Side-chain changes in an antibody Fv against a Pseudohongiella helix-turn-helix protein

The surface that the binder covers on this HTH cro/C1-type domain-containing protein from Pseudohongiella has two parts: a largely polar loop and helix near the N-terminus, and a neighbouring patch of leucine, isoleucine and phenylalanine side chains. All structures and binding outcomes described here are computed, not measured.

Target sequence: MAIANMKRAALSATEREDFLRQQLLQTLTGRISEGELLRRLRKGILGLNQSEFAKIAGIARRSLSDLENDRGPATSATLNAAFGIFGIRLGLLPMNAELTKLLFSDFQAEEELPYQIRRFKEAKQGAVRAS

Starting Fv: VH: QVQLQQSGAELMKPGASVKISCKATGYKFAIFFMEWVKQRPGHGLEWIGEIFLLTGNTHYNEKFKGKATFTADKSSNTAYMQLSSLTSEDSAVYYCARNGLFLSDGPGYWGQGTSVTVSS VL: DIKMTQSPSSMYASLGERVTITCKASQDISNYLNWFQQKPGKSPKTLIYRSSKLADGVPSRFSGSGSGQDYSLTISSLEYEDMGIYYCLQMYKIPYTFGSGTKLEIK

Co-folded model of the target and the binder:
């Protein structure tokens, strides 16, 4: 629904953030793959084709295509380069659902957590700098 | 570090057009929106619109459609705003400001402002 | 368009006083509100983003709060350098809209 109804040029900063949160949640709950997530973010937030996006991310177009189509393993470097455009990096999450719920409850209680995450926005981020 | 440098002050006659530039430095690719803001004495701040530097896509405040036109040169990371058919109502300081893709990316950066004066 | 009603339009306060400036949105904007300070002859400077997050380099005496339609900027202990005009901005929906500003002067 959200992807089909949004015009890329018309989204506010808030609407782009809401879209990211919605898509990421679907990925974390297993409803879509990481490849589908990347495809949706590339198209829905940036409106770029694969060739344009691969150039910005500093990865081969074929690697991007393989990643988006869930073909073969991707390196951590490729994943971080592509998702880094959106301020997302590879991270560790528990496989245990109850532990994951406790972790996110702790995130909601933790006032300083945004400062640790803020380092994505330093000049070294792929979106603002070449990786 | 990101820096925004705007073009200098302009003294214009009614009916003319003016083009203001805003050059962004401190990054390789312009994956951000450049916001344009008008400030007249006694009228506060008004959002004119924005351009996504990477693609050139624009969103205009309806109030400024036909008045303002945004363009960008992504090879130099420079955004432009052209104001057409100038009147005294267009006399103001115009700011560019940079915003990331998401509100939670933190605060934007502001240019130093460009004064446009339209004299009769 | 979302209207932002900012108050007061101007105020005087003494050094060391607690100062509160408010913005009311014409609809729920879900904390998508920024606060800016503008000193004479200068461009605006972001103080607070997403209603309560302090921008880098901004003194901790500044804080933001609120939700829904009602938002506040607080300066816990006014300093001379805090003189200027304060603006709120909603970024919930295009067109983004500013409050009318609050001129803060020190008596």
């Amino acid at each position: 629904m959200a992807i089909a109804n949004m015009k890329r040029a018309a989204l506010s900063a808030t609407e782009r953030e809401d879209f990211l949160r919605q898509q990421l949640l679907q990925t974390l709950t297993g409803r879509i793959s990481e490849g589908e997530l990347l495809r949706r973010l590339r198209k829905g937030i940036l409106g770029l084709n694969q060739s344009e996006f691969a150039k910005i991310a500093g990865i081969a177009r074929r690697s991007l295509s393989d990643l988006e189509n869930d073909r073969g393993p991707a390196t951590s470097a490729t994943l971080n380069a592509a998702f880094g455009i959106f301020g997302i990096r590879l991270g560790l999450l528990p496989m245990n659902a109850e532990l994951t719920k406790l972790l996110f409850s702790d995130f909601q209680a933790e006032e300083e957590l945004p400062y640790q995450i803020r380092r994505f926005k330093e000049a070294k981020q792929g979106a603002v700098r070449a990786s | 570090q990101v820096q925004l440098q705007q073009s200098g002050a302009e003294l214009m006659k009614p009916g003319a057009s003016v083009k203001i530039s805003c050059k962004a430095t401190g990054y390789k690719f312009a994956i951000f929106f450049m916001e344009w803001v008008k400030q007249r004495p006694g009228h506060g701040l008004e959002w004119i619109g924005e351009i996504f530097l990477l693609t050139g896509n624009t969103h205009y405040n309806e109030k400024f459609k036909g008045k303002a036109t945004f363009t960008a040169d992504k090879s130099s990371n420079t955004a432009y705003m052209q104001l057409s058919s100038l009147t005294s109502e267009d006399s103001a300081v115009y700011y560019c400001a940079r915003n990331g893709l998401f509100l939670s990316d933190g605060p934007g950066y502001w240019g130093q402002g460009t004064s446009v004066t339209v004299s009769s | 368009d979302i209207k932002m009603t900012q108050s007061p339009s101007s105020m005087y306060a003494s050094l060391g006083e607690r100062v509160t400036i408010t913005c009311k949105a014409s609809q729920d904007i879900s904390n998508y509100l920024n606060w800016f300070q503008q000193k004479p002859g200068k461009s605006p400077k972001t103080l607070i983003y997403r209603s309560s997050k302090l921008a880098d380099g901004v003194p901790s005496r500044f804080s933001g709060s609120g939700s829904g339609q009602d938002y506040s900027l607080t300066i816990s202990s006014l300093e001379y350098e805090d003189m200027g005009i304060y603006y709120c901005l909603q970024m919930y929906k295009i067109p983004y809209t500013f409050g009318s500003g609050t001129k803060l002067e020190i008596k």

Binder residues carry the prefix H: or L: for the heavy or light chain and are numbered sequentially along each, without an antibody numbering scheme. Unprefixed residues belong to the target. Each variant is built on and compared with the template, the best design so far.

The first variant is H:F33->W + H:L103->R. In the template, H:F33 lies against R16, and the backbone of H:L103 hydrogen-bonds to E17. The predicted consequence is much weaker binding. The complex cannot be modelled reliably. The larger ring may crowd R16, or the new arginine may be unwelcome near it, but the two effects cannot be separated.

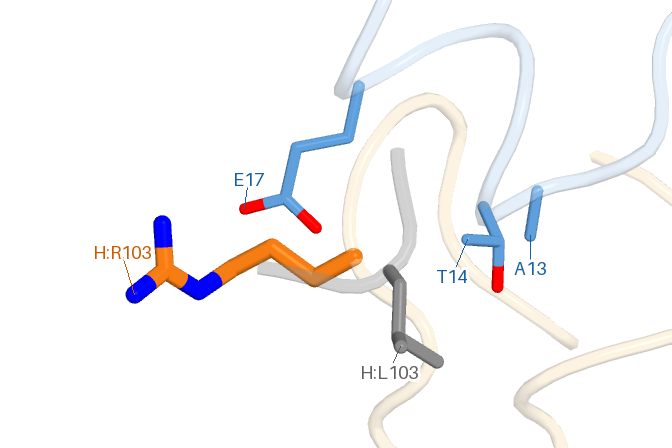
H:L103->R near A13, T14 and E17, with the old side chain gray, the new one orange and target residues blue. Dashes in these pictures mark polar contacts in a single prediction; the description keeps to bonds found in a majority of the models.

L:Y32->F + L:Y96->W alters two light-chain tyrosines. L:Y32 touches T14 and hydrogen-bonds to D18, while L:Y96 touches S12 and hydrogen-bonds to the backbone of A13. The predicted outcome is a large loss of affinity, with no dependable binding geometry. Both hydroxyls disappear and position 96 gains bulk, so either change could be responsible.

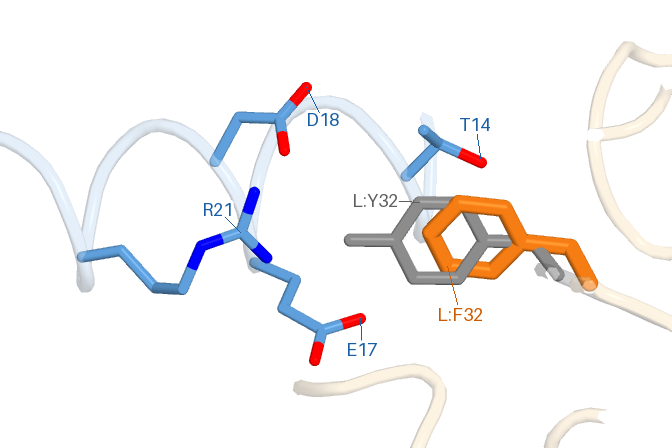
L:Y32->F with T14, E17, D18 and R21.

In H:F102->Q + L:M91->L, the phenylalanine being replaced nestles among R16, E17, L20, I45 and F86, and the methionine hydrogen-bonds to T14 through its backbone. This variant is dropped, as it is predicted to bind far worse. Its placement is uncertain, but polar glutamine is plausibly a poor substitute for a ring in so hydrophobic a site.

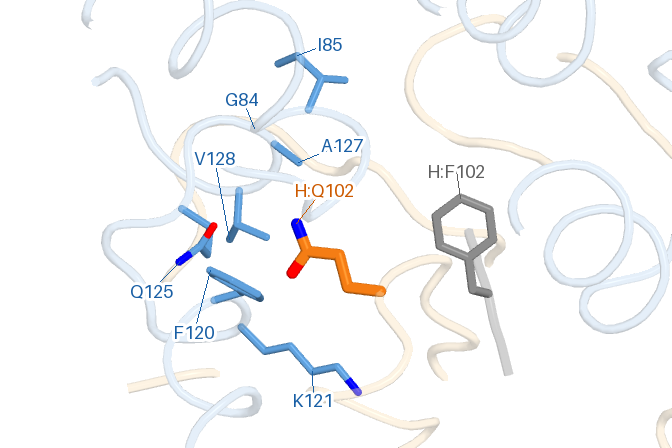
H:F102->Q laid onto the earlier design's pose, with target residues including I85, F120, K121 and V128.

L:M91->L is next made alone, at the residue whose backbone binds T14. The takeaway is that predicted binding holds roughly steady, and the template stays. Leucine keeps the hydrogen bond, as expected of a main-chain contact, while a few contacts elsewhere rearrange. This points to H:F102->Q as the damaging half of the previous pair.

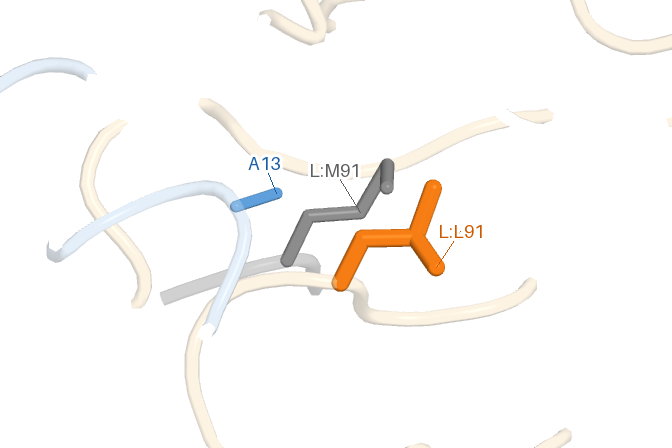
L:M91->L beside A13.

H:F29->H + H:F52->R replaces rings that rest on I56 and L46, respectively. For this binder, the pair is predicted to hinder binding severely. No trustworthy arrangement emerges. Both changes bring polar groups to hydrophobic partners, a likely cost, although neither is tested alone.

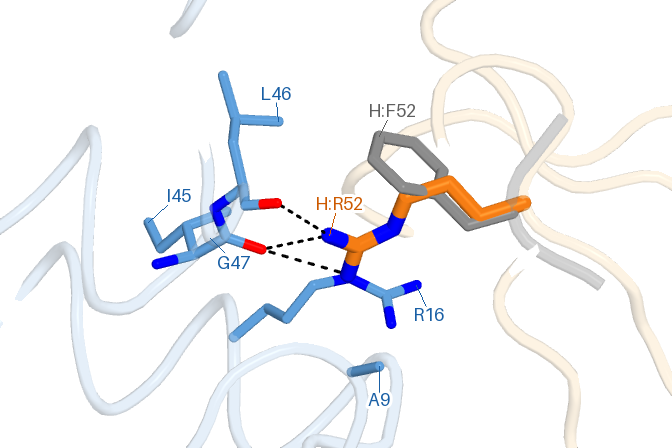
H:F52->R with A9, R16, I45, L46 and G47.

H:F52->W + H:P107->W enlarges the ring on L46 and replaces a proline that has no lasting target contact. Here the computed consequence is a steep decline in binding, and the docking is unresolved. Tryptophan may be too large beside L46, or losing the proline may reshape CDR-H3, the third heavy-chain binding loop.

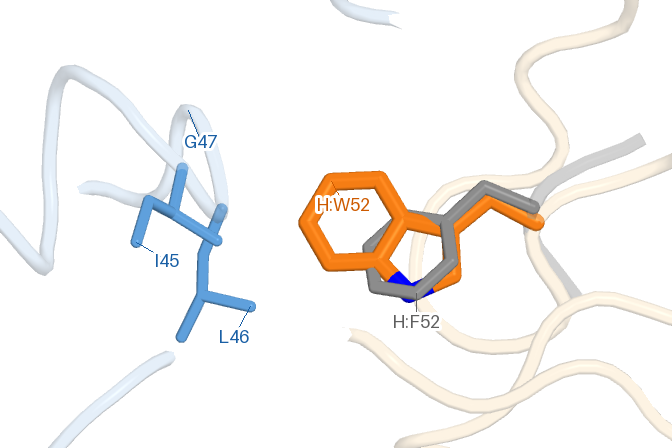
H:F52->W with I45, L46 and G47.

H:I31->K + H:L54->A changes an isoleucine that contacts I56 and I85 and a leucine that contacts L48 and I56. The predicted outcome is a loss of affinity. Although the new contacts cannot be assigned, lysine would bring charge to the hydrophobic patch and alanine would cover less of it.

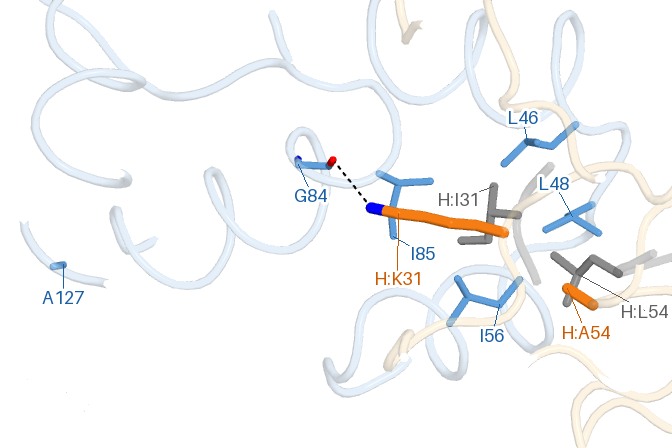
H:I31->K + H:L54->A with target residues including L48, I56 and I85.

H:I31->R changes only the residue lying on I56 and I85. The variant is predicted to bind far worse and is set aside. It has no well-defined placement, but the loss belongs to this single change. Together with the lysine result, it suggests that a long, positively charged side chain suits these isoleucines poorly.

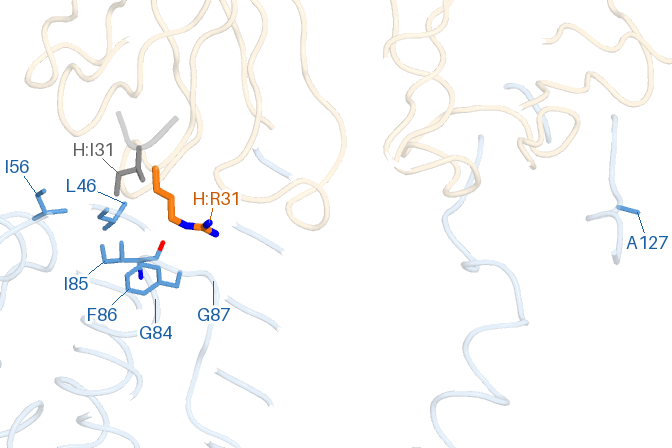
H:I31->R with target residues including L46, I56, I85 and F86.

In H:S104->N + H:D105->N, the serine hydrogen-bonds to E17 through both backbone and side chain, whereas the aspartate has no stable partner. In sum, predicted binding holds about steady, and the template is unchanged. Neither asparagine engages the target. The binder shifts, however, and new contacts, including a hydrogen bond from L:Y32 to E17 in place of D18, may offset the loss.

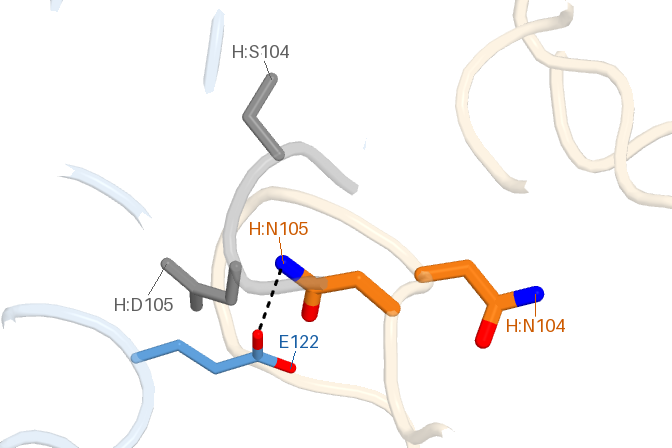
H:S104->N + H:D105->N near E122, with the old binder laid onto the new pose.

H:F33->Y + H:D105->Q revisits the ring on R16 and the unengaged aspartate. The pair is predicted to help binding and becomes the template. H:Y33 keeps the packing and adds a hydrogen bond to R16, while H:Q105 only grazes F86 and G87. As the binder resettles, H:L103 meets A13 and L:Y32 bonds to E17. The hydroxyl is an attractive explanation, since it adds a polar partner with less bulk than tryptophan, but the glutamine may also contribute.

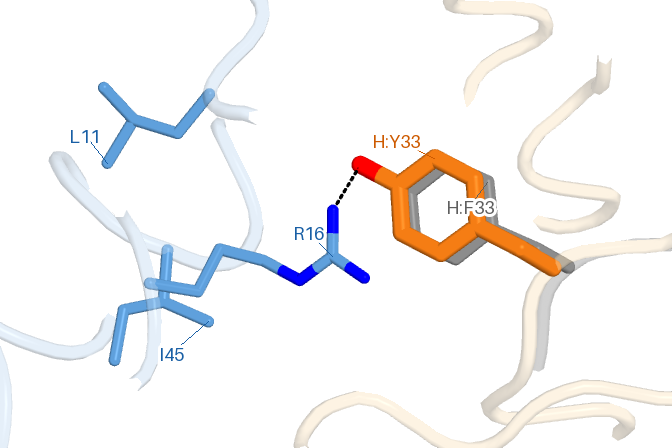
H:F33->Y with L11, R16 and I45.

H:F29->V + H:Q105->L replaces a ring that now lies against K55 and I56, along with the marginally engaged glutamine. The predicted consequence is weaker binding. Valine retains I56 but loses K55, and leucine finds no steady partner. The shorter reach at position 29 may be the cause, though the second change cannot be excluded.

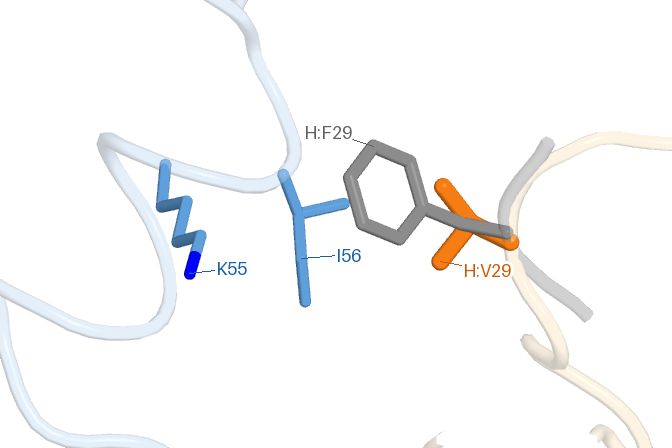
H:F29->V with K55 and I56.

L:Y32->T shortens a residue that at this stage touches T14 and E17 and hydrogen-bonds to the latter. The predicted outcome is a gain of affinity, and the change is carried forward. Threonine touches only T14. The binder shifts so that L:Y92 and L:Y96 regain contacts with S12, while H:S104 loses its side-chain bond to E17. A smaller residue may let the light chain seat better. The tyrosine hydroxyl is evidently dispensable here, which casts some suspicion on L:Y96->W in the earlier pair.

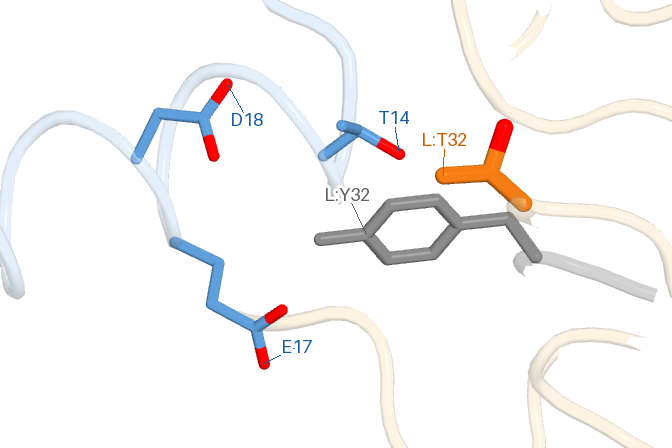
L:Y32->T with T14, E17 and D18.

H:L54->V trims a leucine that currently rests on I56. The variant brings no clear predicted gain or loss and is not adopted. Valine contacts L48 instead, apparently exchanging one hydrophobic partner for a comparable one.

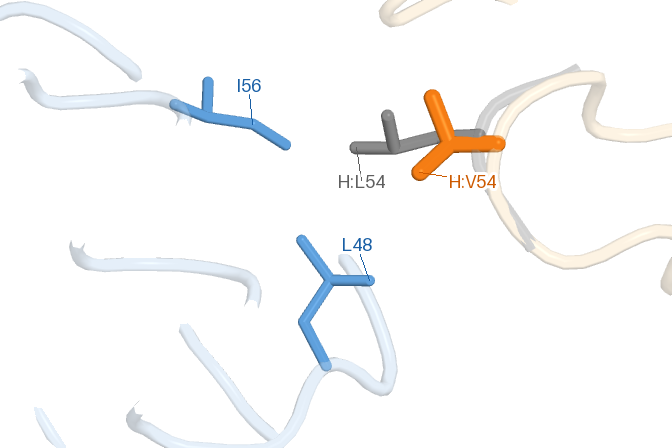
H:L54->V with L48 and I56.

H:G26->K + L:R50->N changes a glycine that brushes A127 and A130 and an arginine that forms a salt bridge with E17. The upshot is that predicted binding deteriorates sharply. Neither new residue holds on to the target, and the binder moves, with H:Y33 and H:S104 regaining hydrogen bonds to R16 and E17. The lost salt bridge is the likelier cause, although replacing a flexible glycine could also matter.

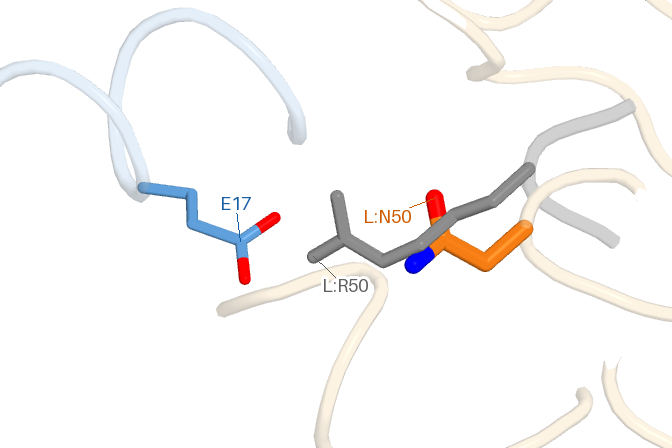
L:R50->N with E17.

In H:N99->Q + L:S51->T, the asparagine only skims A13 and R16, and the serine has no persistent contact. For this binder, the pair is predicted to help binding, and both changes are kept. H:Q99 packs against A13, while L:T51 stays out of contact. H:L103 gains a backbone-to-backbone hydrogen bond with A13, and H:S104 binds E17 through backbone and side chain. The longer glutamine may settle CDR-H3 against the helix, though an indirect effect of the threonine remains possible.

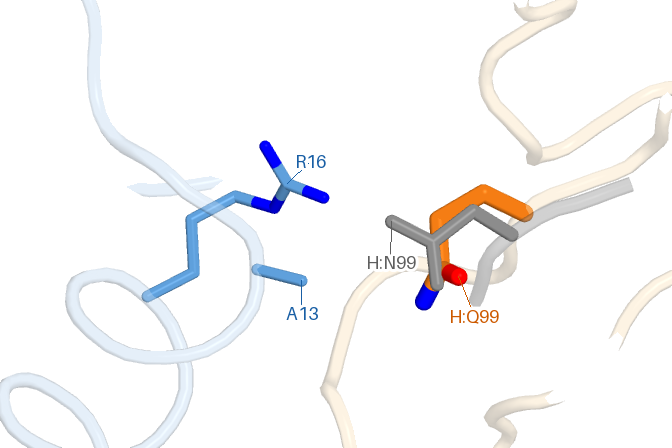
H:N99->Q with A13 and R16.

This last variant is the best overall, carrying H:F33->Y + H:N99->Q + H:D105->Q + L:Y32->T + L:S51->T. It is predicted to bind far better than the starting Fv, with moderate confidence in the modelled interface.

Final Fv: VH: QVQLQQSGAELMKPGASVKISCKATGYKFAIFYMEWVKQRPGHGLEWIGEIFLLTGNTHYNEKFKGKATFTADKSSNTAYMQLSSLTSEDSAVYYCARQGLFLSQGPGYWGQGTSVTVSS VL: DIKMTQSPSSMYASLGERVTITCKASQDISNTLNWFQQKPGKSPKTLIYRTSKLADGVPSRFSGSGSGQDYSLTISSLEYEDMGIYYCLQMYKIPYTFGSGTKLEIK

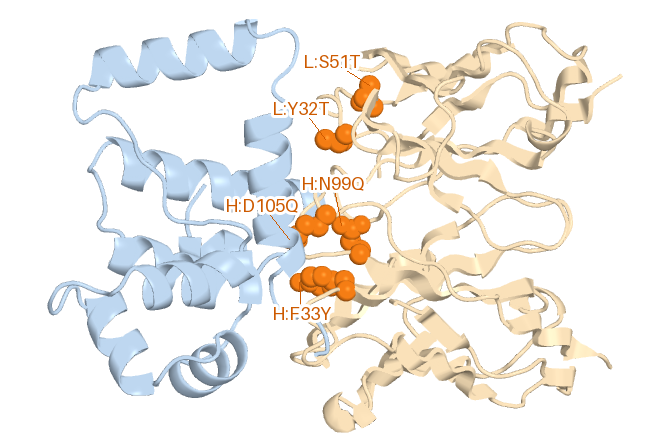
The final complex, with the target pale blue, the binder pale orange and side chains that differ from the start as orange spheres.

On the hydrophobic patch, the predictions favor nonpolar side chains: an aromatic ring at H:102 among L20, I45 and F86, isoleucine at H:31 against I56 and I85, and leucine at H:101 against I45 and L46. Phenylalanine remains the best-supported choice at H:29 and H:52, while H:54 accepts leucine or valine.

Along the polar stretch from S12 to E17, they favor arginine at L:50 opposite E17, a small threonine at L:32 beside T14, and CDR-H3 close enough for its backbone to bond with A13, R16 and E17. Tyrosines at L:92 and L:96 hold the start of this stretch. Tyrosine at H:33 against R16 and glutamine at H:99 against A13 are also favored, though each arrived with a second change.

The clearest things to avoid are positive charge at H:31 and a polar replacement for H:F102. Tryptophan at H:33, H:52 or L:96, polar residues at H:29 or H:52, and removal of L:R50 also accompany large predicted losses, but only in paired changes, so the evidence against each is weaker.